# Design review: a minibinder for the DUF982 domain-containing protein of Phyllobacterium zundukense

Target sequence: MRNRPFPYVTIMTERVGRMHNVSSVEEAAEWLVMYWPRKHGEKLEAARRACLDCLEGTVTCTAARDAFIDAAKEADIYIRQQKV

Starting binder sequence: PSLPELIEHLKGLGPAYLKAIPDVAKMPPKEREVNTRLLVHLHKNYKLNFRDIKRMMKRAVAAGDMPRQTYLDNKRYFRKMIRRIRRELKKLN

The two are predicted to dock like this:
């Protein structure tokens, strides 16, 4: 399936000193698996599971996004977004 | 988004982060299974995105909107990423 979009989540990237906007479940999964700054974490594991479940159709994109935010906070790379 | 913005988005941090791809084979079994399935999805997604982006880039080069060298560099990047994900999957059987 093509991308499963969600409202973007901004994270800080260590290697380039930049912020990156993550706006789909596929993109979040790429970050969680391939580029994550921590090897372990309870929220990291939960976010990987939520993204997988979303890609396989058993969890909503909103649930995957919320789990990704929690993982980003755990890793201390979450950038707070402007509310409404 | 514009084609250059889409390409940069899809390239992510690849060249700077190629060595950062974790060794999924060394993860505990439960985590390894989840990461393996995610890599399968990512591999498919990269292949589909590359097919689409390559078509768009060919049109942009023909229209004079993209330098040919940029097209070649982007193709090389996506091929490297697809191969890297494939290598990680082969470690897992």
């Amino acid at each position: 399936m093509r991308n499963r979009p969600f409202p973007y989540v901004t994270i800080m990237t260590e290697r380039v000193g930049r912020m990156h906007n993550v706006s789909s479940v596929e993109e979040a999964a790429e970050w969680l698996v391939m580029y994550w700054p921590r090897k372990h974490g309870e929220k990291l594991e939960a976010a990987r599971r939520a993204c997988l479940d979303c890609l396989e159709g058993t969890v909503t994109c909103t649930a995957a996004r919320d789990a990704f935010i929690d993982a980003a906070k755990e890793a201390d790379i979450y950038i707070r977004q402007q509310k409404v | 988004p514009s084609l250059p913005e889409l390409i940069e988005h899809l390239k992510g941090l690849g060249p700077a982060y190629l060595k950062a791809i974790p060794d999924v084979a060394k993860m505990p079994p439960k985590e390894r299974e989840v990461n393996t399935r995610l890599l399968v999805h990512l591999h498919k997604n990269y292949k589909l995105n590359f097919r689409d982006i390559k078509r768009m880039m060919k049109r942009a080069v023909a229209a004079g909107d993209m330098p040919r060298q940029t097209y070649l560099d982007n193709k090389r990047y996506f091929r490297k990423m697809i191969r890297r994900i494939r290598r990680e999957l082969k470690k897992l059987n």

All structures and binding changes described here are computational predictions, not laboratory measurements.

## The middle of helix 2 and the adjoining face of helix 1

The first mutant changes binder Arg37 to Phe. In helix 2, this arginine lies against target Leu52 and forms a salt bridge with target Glu56. Carrying Phe37, the binder is predicted to bind far worse than its parent, the best design so far. No reliable placement emerges, so new contacts are unknown. The likely cost is the salt bridge, which an uncharged ring cannot replace.

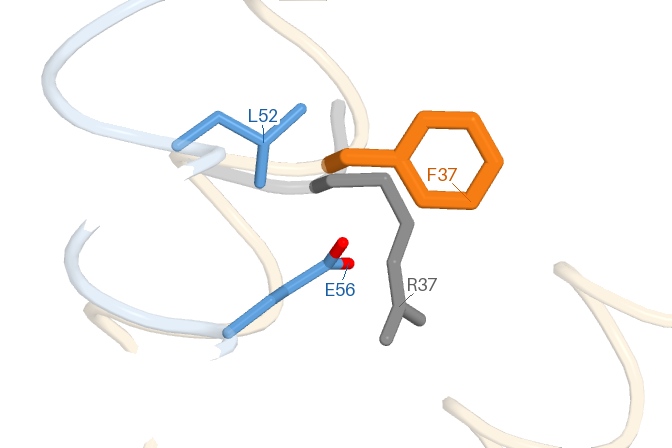
Binder Arg37 to Phe, with the old side chain in gray, the new one in orange, and target Leu52 and Glu56 in blue. Each close-up shows one of several predicted models, with close polar atoms joined by dashes; the description keeps to bonds found in a majority of the models.

Binder Leu38 to Phe alters the next residue, which nestles among target Val33, Arg48, Cys51 and Leu52. With this change, predicted binding is poorer. The ring keeps those partners and also reaches target Ala29 and Leu55, but the binder shifts and its Tyr46 loses a hydrogen bond to target Glu30. The site seems to accept extra bulk only by disturbing the fit elsewhere.

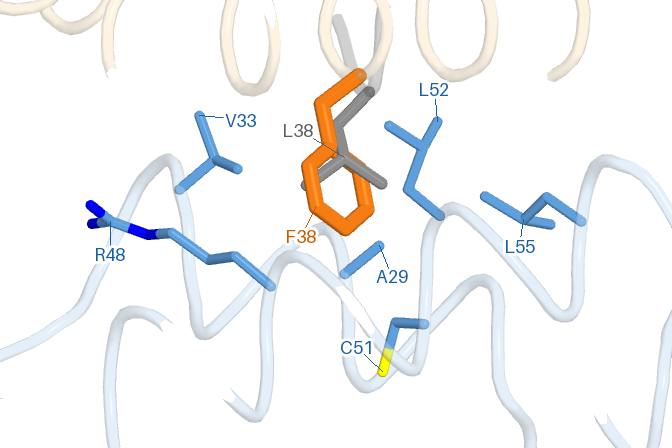
Binder Leu38 to Phe among target Ala29, Val33, Arg48, Cys51, Leu52 and Leu55.

On helix 1, binder Tyr17 to Phe removes the hydroxyl from a ring resting on target Tyr35. The mutant is expected to bind about as well as the parent. Phe17 touches target Glu30, Met34 and Tyr35, while helix 2 loses some packing on target Glu45 and Leu52. Gains and losses may cancel, and the change is not kept.

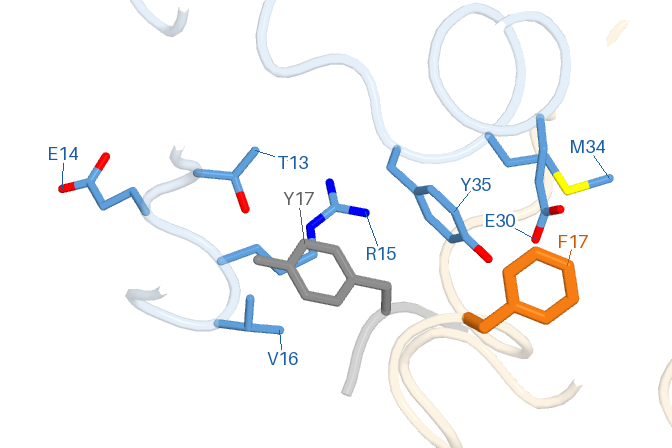
Binder Tyr17 to Phe, with nearby target residues including Glu30, Met34 and Tyr35.

Binder Leu38 to Lys puts a positive charge where leucine meets target Val33, Arg48, Cys51 and Leu52. The predicted effect on target engagement is a large reduction, and the binder finds no dependable position. Lysine would presumably have to bury its charge in a mostly nonpolar site, beside the like charge of target Arg48.

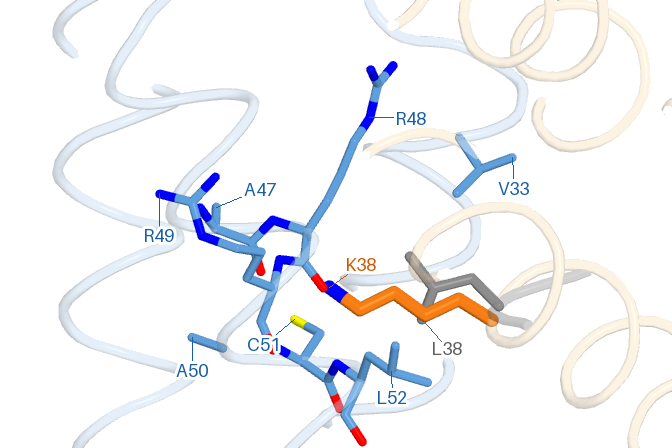
Binder Leu38 to Lys, laid onto the parent's pose, with target residues including Val33, Arg48, Cys51 and Leu52.

## Along helix 2, from target Glu30 to Leu52

Binder Tyr46 to Arg replaces a residue that leans on target Glu30 and hydrogen-bonds to it. The modeled complex suggests that this loosens binding. Although arginine could pair with glutamate, Arg46 makes no lasting target contact. The binder moves, and its Ile85 leaves target Met34. A flexible chain may support this arrangement less well than a rigid ring.

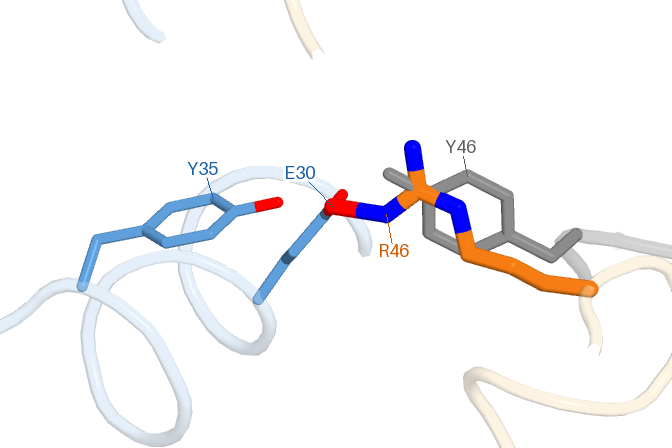
Binder Tyr46 to Arg, with target Glu30 and Tyr35.

Binder Leu42 to Pro changes a side chain that covers target Ala29, Glu30 and Met34. Predicted binding moves downward. Of these partners Pro42 retains only Met34, and in the shifted complex binder Tyr46 loses its hydrogen bond. Proline offers less packing surface and lacks the backbone NH that a helix needs, and both probably matter.

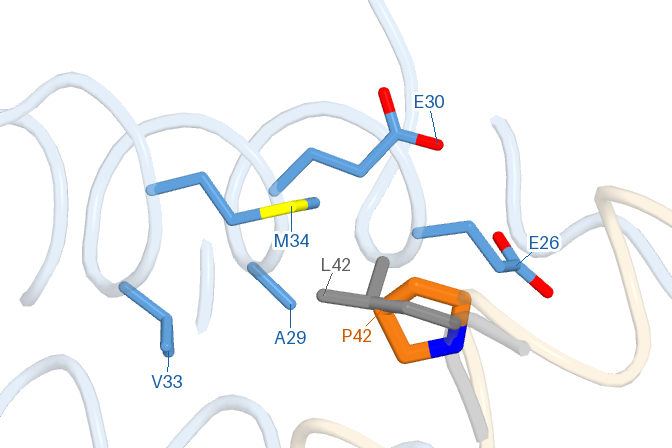
Binder Leu42 to Pro beside target Glu26, Ala29, Glu30, Val33 and Met34.

Binder Leu38 to Asp brings a short acidic side chain to the leucine's site among target Val33, Arg48, Cys51 and Leu52. Carrying it, the binder is greatly impaired in predicted binding, with no trustworthy bound arrangement. Any attraction to target Arg48 apparently cannot pay for stripping water from a carboxylate. Together, Phe, Lys and Asp suggest a site that selects for both nonpolar character and size.

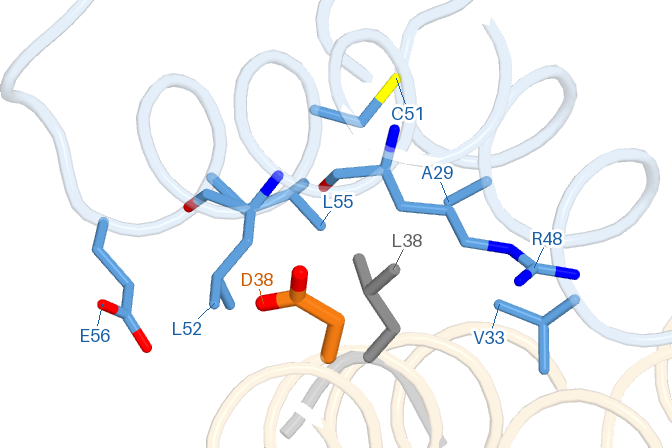
Binder Leu38 to Asp, laid onto the parent's pose, with target residues including Val33, Arg48, Cys51 and Leu52.

Binder Val34 to Ile adds a carbon to a side chain lying across target Arg48, Arg49 and Leu52. If this change is made, binding is predicted to be better. Ile34 has the same partners, while binder Tyr17 parts from target Tyr35. The contacts alone do not explain the gain, though isoleucine may fit more snugly against the leucine and the arginines' nonpolar stems. This mutant becomes the parent.

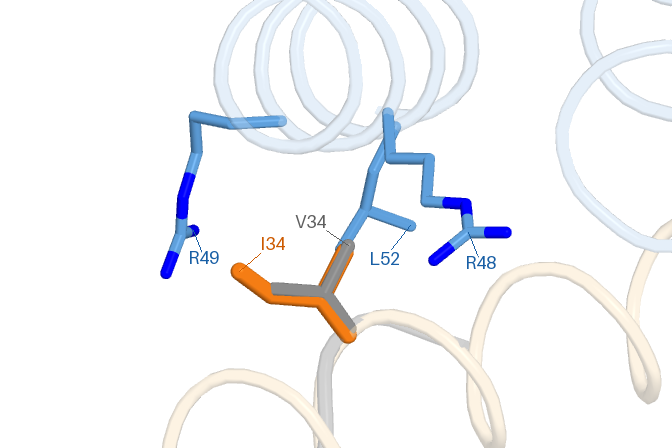
Binder Val34 to Ile against target Arg48, Arg49 and Leu52.

## A loop, helix 1 and the rim near target Glu45

Binder Pro67 to Ala alters a loop residue with no persistent target contact. The mutant is expected to bind about equally well. Alanine does not engage the target either, which probably explains the indifference, and proline stays.

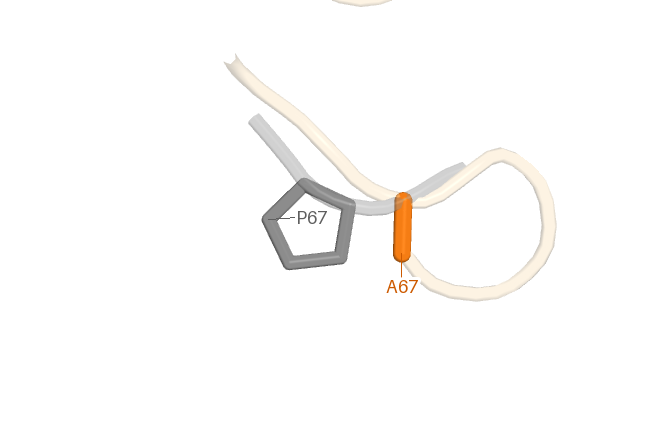
Binder Pro67 to Ala, with no target residue close enough to draw.

Binder Tyr17 to Phe returns on the Ile34 parent, where the tyrosine now rests against target Arg15. The computed effect is reduced target engagement. Phe17 lies on target Tyr35 instead, and binder Glu31 loses its packing against target Glu45. Since the same change is neutral in the starting design, the hydroxyl's value appears to depend on the ring's surroundings.

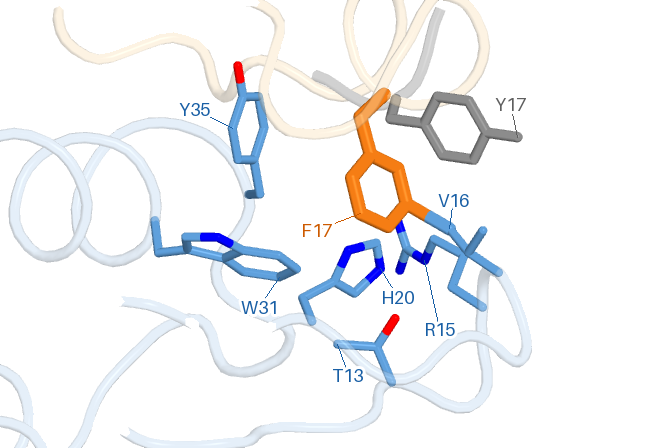
Binder Tyr17 to Phe, with target residues including Arg15, Trp31 and Tyr35.

Binder Asp23 to Ser removes a charge from a helix 1 position that has no regular target partner. The modeled complex suggests essentially unchanged binding. Ser23 also has no partner, and a new hydrogen bond from binder Asn45 to target Asn3 brings no evident benefit. The change is not carried forward.

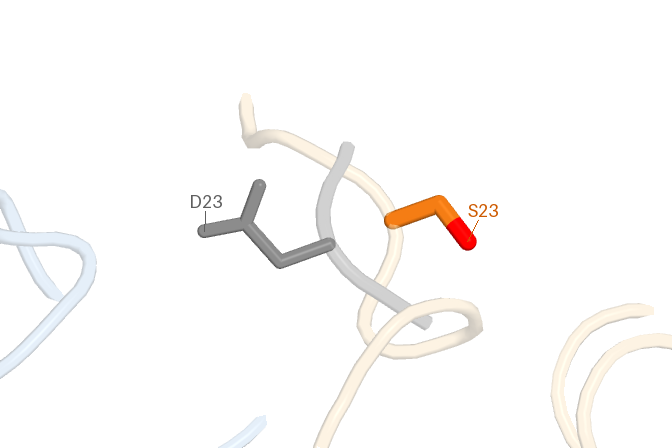
Binder Asp23 to Ser, with the parent laid onto the new pose and no target residue near enough to show.

Binder Glu31 to Asp shortens a helix 2 residue that touches target Glu45 despite their shared charge. The direction of predicted binding is downward. Asp31 remains near that negative charge but no longer packs against the residue, so it plausibly keeps the repulsion without the compensating contact.

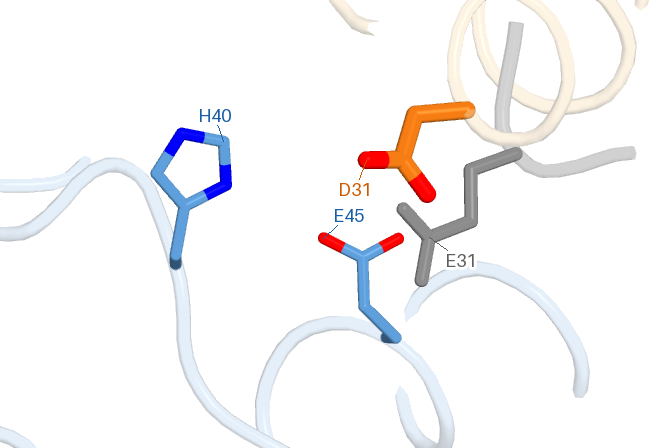
Binder Glu31 to Asp near target His40 and Glu45.

## The patch around target Met34 and the flanks of helix 2

Binder Met81 to Ala trims a helix 3 side chain that touches target Met34. Carrying Ala81, the binder is greatly improved in predicted binding. The alanine has no stable target contact, but the binder resettles: its Ala16 meets target Met34 and Tyr35, and its Leu13 trades target Trp31 for Glu30. Binder Tyr17 leaves target Arg15, and the hydrogen bond from binder Tyr46 to target Glu30 disappears, so that bond is evidently dispensable here. Removing bulk may let helix 1 seat better around target Met34. This mutant, which retains Ile34, becomes the parent.

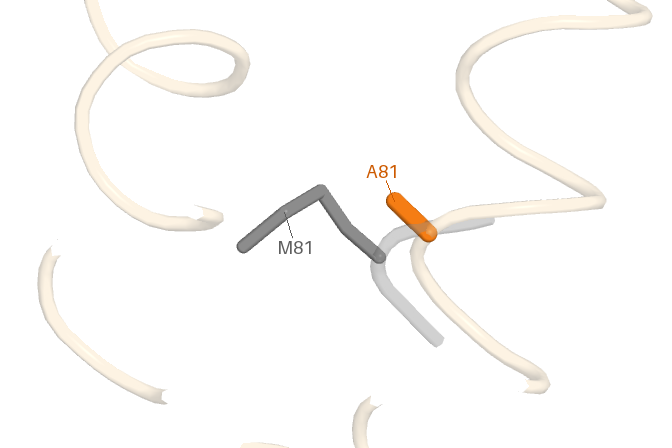
Binder Met81 to Ala, with the previous binder laid onto the new pose and no target residue close enough to draw.

Binder Lys54 to Arg preserves the charge at a helix 2 position without a consistent target contact. If this change is made, binding is expected to be far poorer. Arg54 has no target partner either, yet the binder shifts. Helix 1 gains contacts with target His20 and Trp31, while its Ala16 and Tyr17 come off target Met34. Local contacts do not explain the movement.

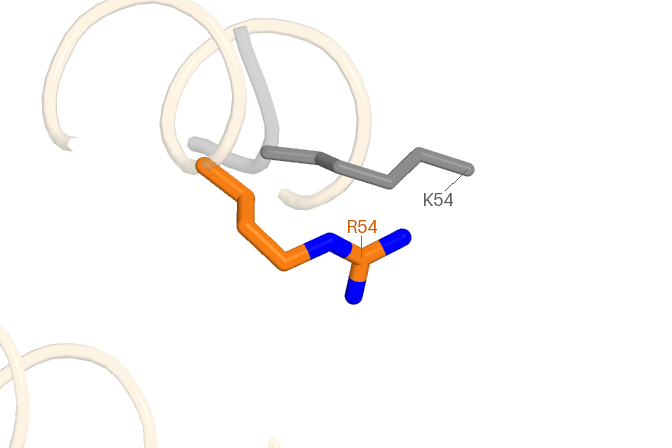
Binder Lys54 to Arg, with no target residue within drawing range.

Binder Glu31 to Met removes a negative charge that, in this parent, sits near target Glu45 without packing against it. The mutant is predicted to bind much worse. Met31 touches target Glu45 and Arg48, but the complex rearranges, and binder Ala16 and Tyr17 again lose target Met34. A locally attractive contact may be drawing the binder out of a better overall fit.

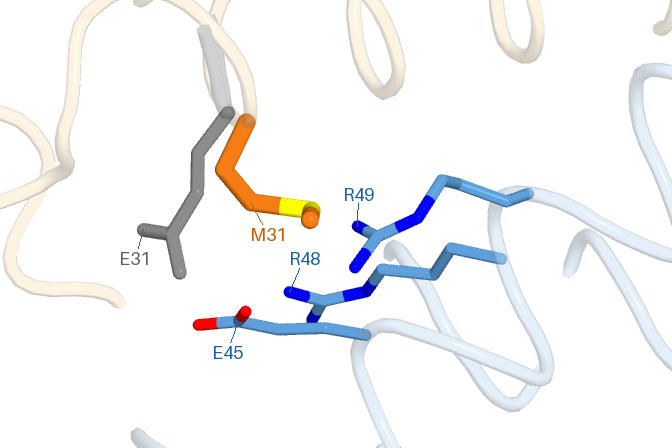
Binder Glu31 to Met beside target Glu45, Arg48 and Arg49.

Binder Leu48 to Phe enlarges a helix 2 residue that makes no sustained contact with the target. The modeled effect on target engagement is a steep reduction. Phe48 reaches target Arg2, and as the binder moves, its Asn45 and Tyr46 hydrogen-bond to target Asn3 and Glu30, respectively. However, binder Ala16 leaves target Met34 and Tyr35, and binder Tyr17 also leaves that methionine. The added polar bonds seem a poor exchange for this packing.

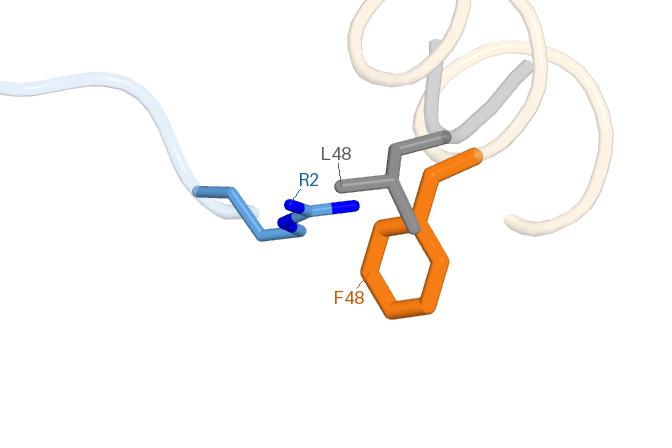
Binder Leu48 to Phe next to target Arg2.

## The whole interface

The best design combines Val34 to Ile with Met81 to Ala. It is predicted to bind far better than the starting design, and its interface is modeled with confidence.

Final binder sequence: PSLPELIEHLKGLGPAYLKAIPDVAKMPPKEREINTRLLVHLHKNYKLNFRDIKRMMKRAVAAGDMPRQTYLDNKRYFRKAIRRIRRELKKLN

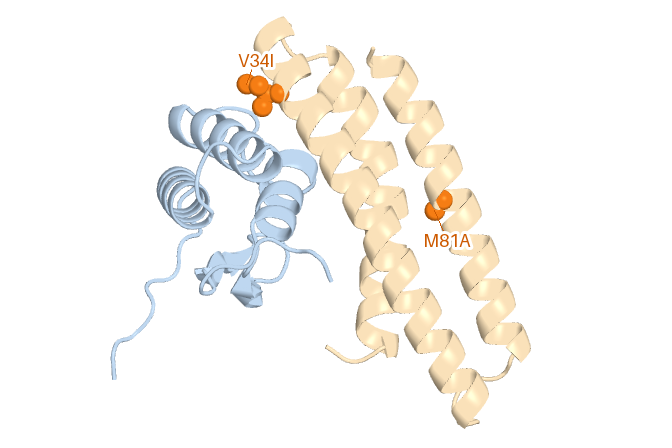
The final complex, with the target in pale blue, the binder in pale orange, and the changed side chains Ile34 and Ala81 as orange spheres.

The predictions favor an aliphatic face on binder helix 2: Ile34 over target Arg48, Arg49 and Leu52, Leu38 among target Val33, Cys51 and Leu52, and Leu42 against target Ala29 and Glu30. Beside it, they favor binder Arg37 paired with target Glu56. Binder Asn35 and His41 add hydrogen bonds to target Arg48 and Glu56, though neither position is tested.

They also favor a small residue at binder position 81, with binder Leu13, Ala16, Tyr17 and Ala20 gathered around target Met34. Each mutant that pulls Ala16 and Tyr17 off this patch has much weaker predicted binding, whatever it gains elsewhere.

On the binder, the predictions argue against charge or an aromatic ring at 38, Pro at 42, Phe at 37 or 48, and Arg at 46 or 54. Phe offers no advantage at 17, and Glu31 fares better than Asp or Met despite the nearby like charge.